# Substitutions in a minibinder against a winged helix-turn-helix regulator

The target was a winged helix-turn-helix transcriptional regulator from Actinomycetes, possibly a single domain of the full protein. The site spanned a helical surface and the adjacent wing, a pair of strands joined by a loop.

Target sequence: MASARQVSGPCQAWPEDSGFIREVLDRIGDKWTVLTISTLSGGSLRYSDLQASVAGISQRMLTQTLKHLERDGLLTRTAHAEVPPRVEYALTDLGRSLIDAVRGMVDWAVAHHGEVAGNRAVSAVNGVGRARAVAG

Starting binder, 93 residues: HFGEKEKKVLDRLEKAMKKIKKELKEQGNDAHEFIAQQILNKIDEAKKASEEEFQKFLKELIIMVDYFRSELKNMSPEFYKELEKFLEELRKL

Predicted structure:
Amino acid sequence: MASARQVSGPCQAWPEDSGFIREVLDRIGDKWTVLTISTLSGGSLRYSDLQASVAGISQRMLTQTLKHLERDGLLTRTAHAEVPPRVEYALTDLGRSLIDAVRGMVDWAVAHHGEVAGNRAVSAVNGVGRARAVAG
Amino acid sequence: HFGEKEKKVLDRLEKAMKKIKKELKEQGNDAHEFIAQQILNKIDEAKKASEEEFQKFLKELIIMVDYFRSELKNMSPEFYKELEKFLEELRKL
Repeated sequence: MASARQVSGPCQAWPEDSGFIREVLDRIGDKWTVLTISTLSGGSLRYSDLQASVAGISQRMLTQTLKHLERDGLLTRTAHAEVPPRVEYALTDLGRSLIDAVRGMVDWAVAHHGEVAGNRAVSAVNGVGRARAVAG
Repeated sequence: HFGEKEKKVLDRLEKAMKKIKKELKEQGNDAHEFIAQQILNKIDEAKKASEEEFQKFLKELIIMVDYFRSELKNMSPEFYKELEKFLEELRKL
């Protein structure tokens, strides 16, 4: 239970790479990236299947997300010249290495969403009440 | 026989597909750009087809255009409607 706590953050542990770490986290910490990787964890999918599975994603946003993931080597696009033609997306080994991290974030959100929403409701009531008393 | 009517429809479809492909390329939509190119290839096959082969390639083209139209439904209502009109024309050939 009581283990030595590491105080160093990733920027202190890898100071020469802190800019790259932030850049990668900005990209993979995006909600559309997380949801797309999570959706692809079950296997390859066509573009339209991805869009239907990631609720609320626009065509423009899905296209941008897929291009970023492909550029970073996290997924591949495979084109099949058949009738009708198909284009499928699948995670690479590198993309699959993110599945546990992505799943952890989603699982946390599912488990704690109610508590977060409750805390937001309390904060909004306290902030509104205080602000009005001062103004009024 | 396929003739002037079939050639006119295929030429108009080819022109529309080249325009659609160009716009998809500019948007970076590589998946649908690939599909558009496959349709262009099929149009070329149909234009060069023997009388025996033409109806086969026409059936395949109809399948491909219908599929492409359905993929664009939520992305581009303009292209969706344009391809719907072409499907009606192709099915009459």

All structures and binding outcomes described here were predicted by computation, and none came from an assay. Each design was compared with the parent sequence, meaning the best binder obtained up to that point.

## Helix 2 and the wing

The first design carried F34L in binder helix 2, where Phe34 lay against Ala79, His80, Ala81, Pro85 and Val87 of the target's wing. When it was introduced, predicted binding was greatly weakened. No reliable complex emerged, suggesting that leucine could not cover the surface spanned by the flat ring.

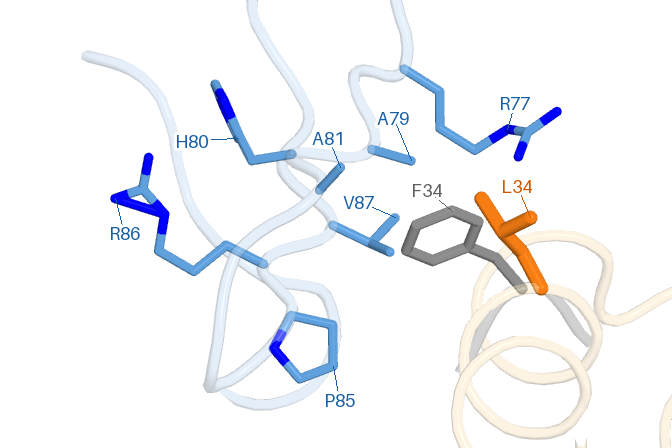
F34L near target Ala79, His80, Ala81, Pro85 and Val87, with the old side chain in gray, the new one in orange and target residues in blue. These views use one predicted model apiece and draw its polar contacts as dashes; some don't hold up in repeat predictions, and the text doesn't count them.

A31N replaced a helix 2 alanine that touched target Val87. Once it was made, the modelled interaction was undermined. Asn31 reached target Tyr47, Val87 and Tyr89 and formed hydrogen bonds to Arg77 and Tyr89, but these additions may not have repaid the cost of fitting a larger, polar group into a confined space.

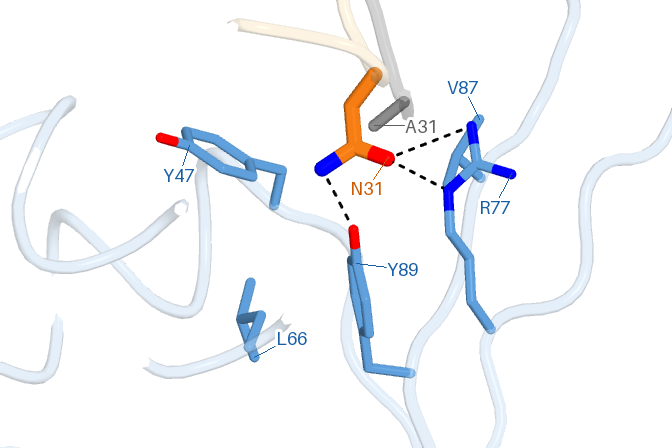
A31N with target Tyr47, Arg77, Val87 and Tyr89.

F34V exchanged the ring resting on the wing for a short, branched side chain. In this binder, it sharply reduced predicted binding, and the docking became uncertain. Valine was probably too small to bridge the two strands.

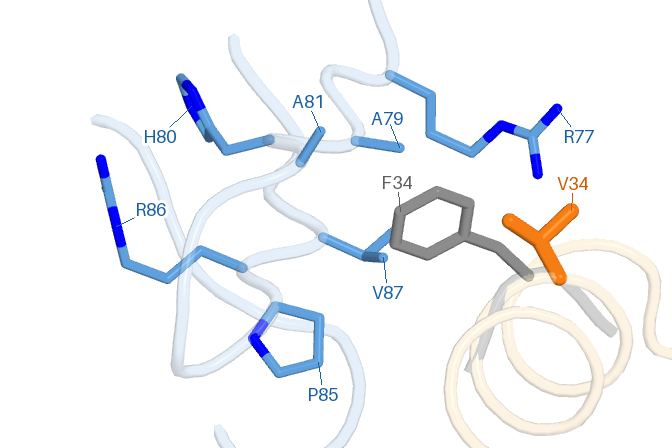
F34V with target Ala79, His80, Ala81, Pro85 and Val87.

F34R put a long, charged side chain at the same wing contact. Computed affinity worsened greatly, with no dependable binding mode. Arginine had ample length but presumably made a poor match for a largely nonpolar patch.

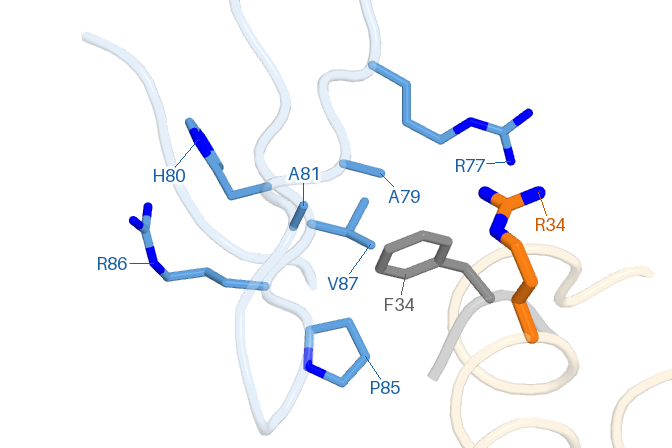
F34R with target Arg77, Ala79, His80, Pro85 and Val87.

A31F introduced a ring where alanine met target Val87. The variant was expected to bind far more weakly than the parent sequence and could not be placed reliably. Together with the asparagine result, this suggested little spare room at position 31.

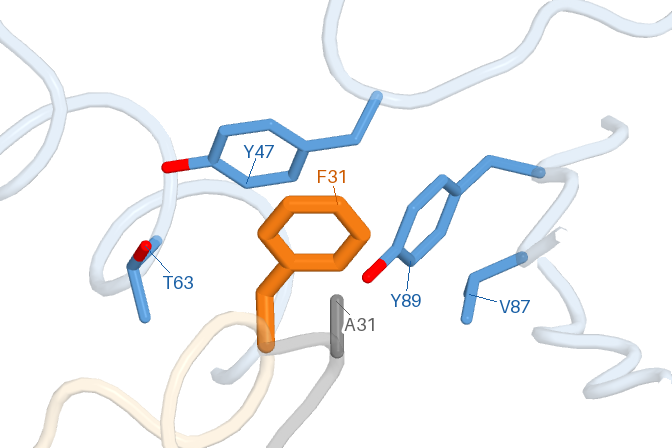
A31F with target Tyr47, Thr63, Val87 and Tyr89.

F34M offered the wing a flexible, nonpolar chain in place of phenylalanine. In its presence, modelled binding appeared much diminished, and the complex was again poorly defined. Since leucine, valine, arginine and methionine all fared badly, the aromatic shape probably mattered beyond hydrophobicity alone.

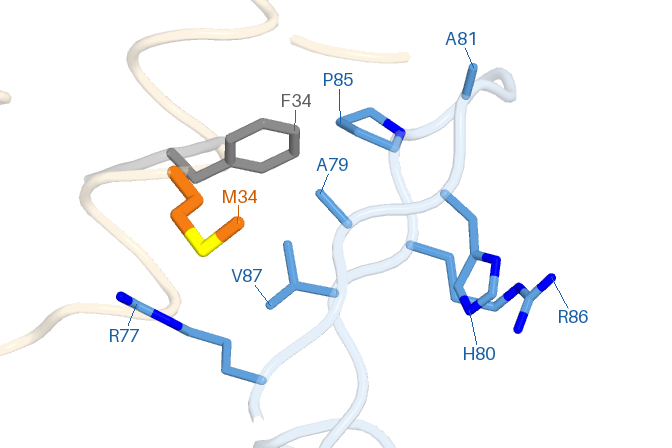
F34M with target Ala79, His80, Ala81, Pro85 and Val87.

I35V shortened the neighboring binder residue, which rested on target Pro85. When it was introduced, predicted binding was left essentially unchanged. Val35 kept that contact and binder Gln38 gained one with Ala81, so isoleucine's extra carbon seemed dispensable. The starting design remained the parent sequence.

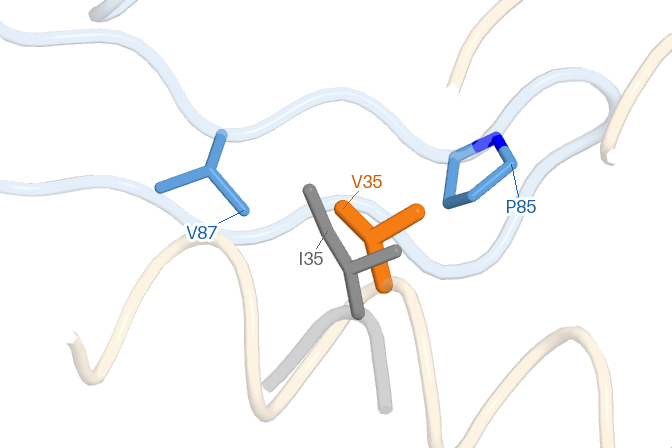
I35V with target Pro85 and Val87.

## The surface around target Arg46, Tyr47 and Ser48

E71R reversed the charge of a binder helix 3 glutamate that hydrogen-bonded to target Ser48. Once it was made, the computed interaction was severely undermined, leaving no trustworthy arrangement of the chains. Loss of the hydrogen-bond acceptor and repulsion from nearby target Arg46 were both plausible causes.

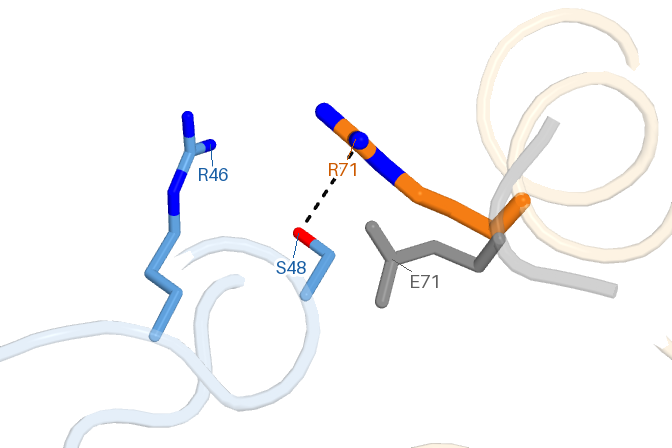
E71R with target Arg46 and Ser48.

H32D replaced a helix 2 histidine that leaned on target Tyr47. In this binder, it boosted predicted binding, and the design became the parent sequence. Asp32 only grazed Tyr47, and binder Phe34 lost its contact with Pro85. However, binder Glu26 and Gln27, at the end of helix 1, gained backbone hydrogen bonds with target Arg60, and Gln27 also met Gln59. The smaller side chain may have let the binder settle closer to this helical surface.

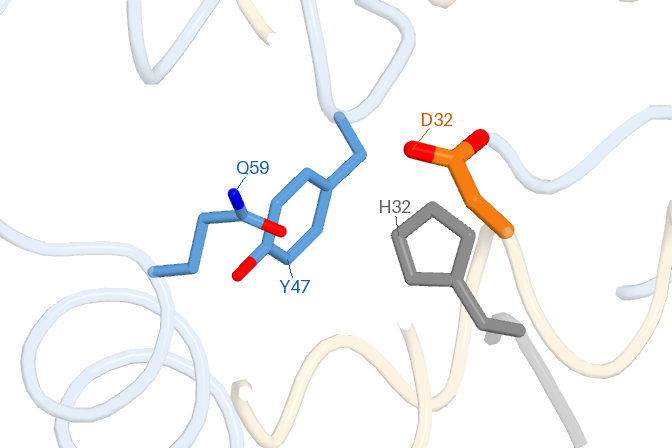
H32D with target Tyr47 and Gln59.

## The tip of the wing

Q38F, made on the H32D background, altered a helix 2 glutamine that lay against target Pro85. Predicted affinity worsened greatly, and no credible complex was obtained. Although aromatic rings often stack well on proline, this one may have been too bulky and rigid to fit beside the loop.

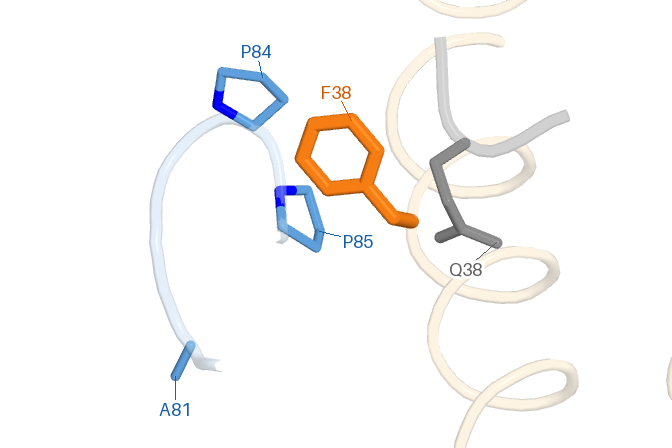
Q38F with target Ala81, Pro84 and Pro85.

## Contacts along helix 3

S70D replaced a binder serine that hydrogen-bonded to target Arg46. The variant was expected to bind far more weakly than the parent sequence, and its position on the target was uncertain. Aspartate might have been expected to pair with the arginine, and the contacts did not explain the loss.

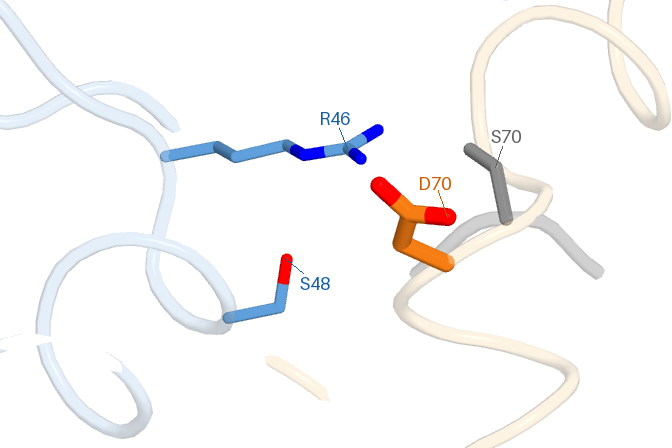
S70D, laid onto the pose of the parent sequence, with target Arg46 and Ser48.

M75I changed a binder methionine that, in the parent sequence, touched target Tyr47, Ser48, Gln51 and Gln59. In its presence, modelled binding appeared enhanced, and it was carried forward with H32D. Ile75 kept the same partners, while binder Glu71 gained a backbone hydrogen bond to Ser48 and binder Asn74 reached Ala52. The more compact, less flexible side chain probably seated this end of the helix more snugly.

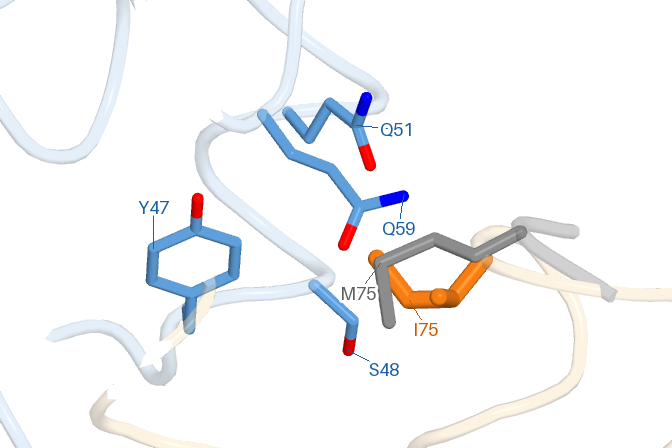
M75I with target Tyr47, Ser48, Gln51 and Gln59.

M64S shortened a binder methionine lying on Val83 and Pro85 at the wing tip. When it was introduced, predicted binding improved, making H32D/M64S/M75I the parent sequence. Ser64 touched only Pro85, but in helix 2, Ile35 now reached target Arg86 and Gln38 reached Ala81. Removing bulk may have allowed the wing to sit deeper between the two helices.

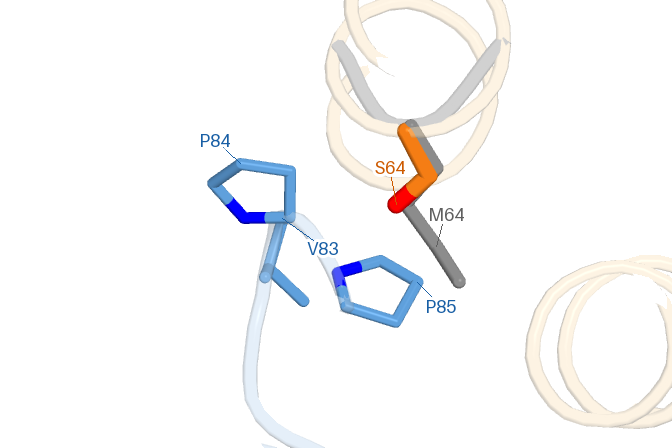
M64S with target Val83, Pro84 and Pro85.

E71A truncated a binder glutamate that by then formed a salt bridge with target Arg46 and hydrogen bonds with both the side chain and backbone of Ser48. Once it was made, the computed interaction was undermined. Ala71 retained only the bond from its own backbone to Ser48, and binder Ile75 lost contact with Tyr47. The carboxylate thus seemed to anchor this region, and its removal was apparently less disruptive than the earlier charge reversal.

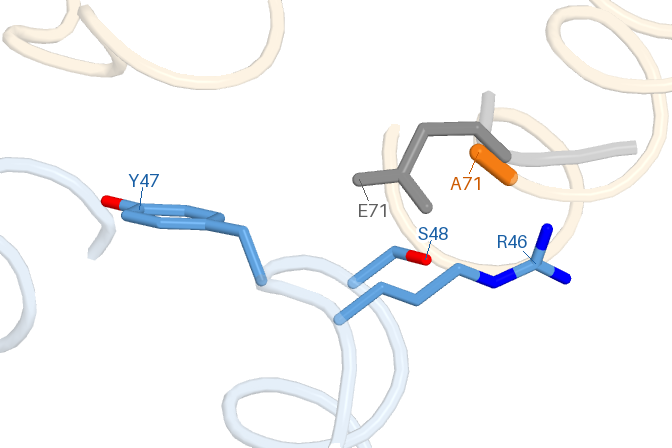
E71A with target Arg46, Tyr47 and Ser48.

## The contacts at target Pro85 and Ala52

I35F enlarged the helix 2 isoleucine, which now touched target Pro85 and Arg86. In this binder, it sharply reduced predicted binding, and the docking was unresolved. Given the earlier tolerance of valine, the position probably had room for a compact branched group but not a ring.

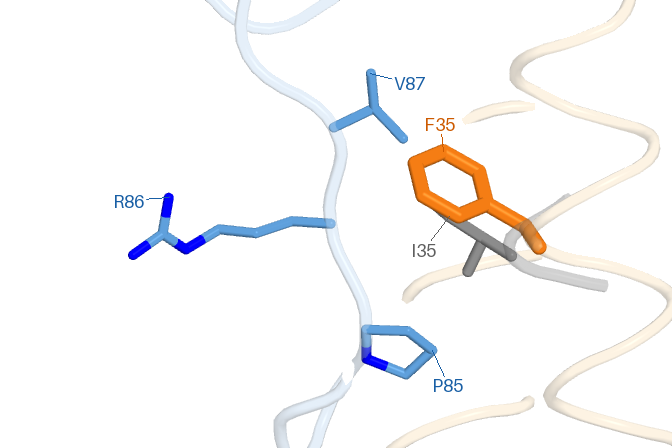
I35F with target Pro85, Arg86 and Val87.

N74Q added a methylene to the helix 3 asparagine that rested on target Ala52. Computed affinity worsened greatly, and the model gave no reliable placement. A longer side chain might have crowded this contact, but the contacts offered no clear account of so large an effect.

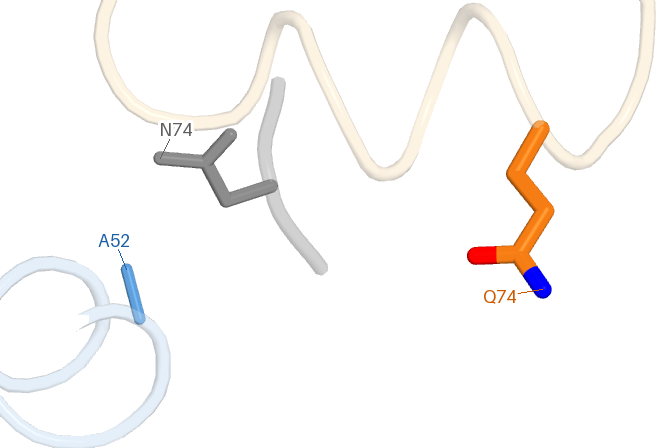
N74Q, laid onto the pose of the parent sequence, with target Ala52.

## The resulting interface

The best design was H32D/M64S/M75I. It had a confidently modelled interface and was predicted to bind far better than the starting binder.

Final sequence: HFGEKEKKVLDRLEKAMKKIKKELKEQGNDADEFIAQQILNKIDEAKKASEEEFQKFLKELIISVDYFRSELKNISPEFYKELEKFLEELRKL

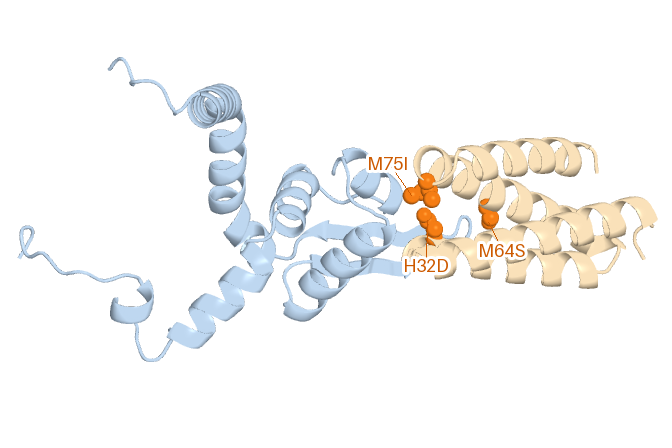
The whole final complex, with the target in pale blue, the binder in pale orange and the side chains that differ from the start as orange spheres.

At the wing, the predictions favored phenylalanine at binder position 34, spread over target Ala79, His80, Ala81 and Val87. Around it they favored alanine at 31, isoleucine or valine at 35, glutamine at 38 and a small serine at 64. Binder Glu60, Ile63 and Tyr67 also contacted the wing tip but were not varied.

On the helical surface, they favored glutamate at binder position 71 to engage target Arg46 and Ser48, supported by serine at 70, asparagine at 74 and a compact, nonpolar isoleucine at 75. Aspartate was preferred to histidine at 32, apparently by permitting backbone bonds from helix 1 to target Arg60. The untested salt bridge from binder Asp30 to target Lys67 persisted.

The predictions argued against non-aromatic residues at 34, added bulk at 31, 35, 38 or 74, aspartate at 70, and removing or reversing the charge at 71. Overall, they favored a close fit of modest side chains around the aromatic anchor at 34 and the acidic anchor at 71.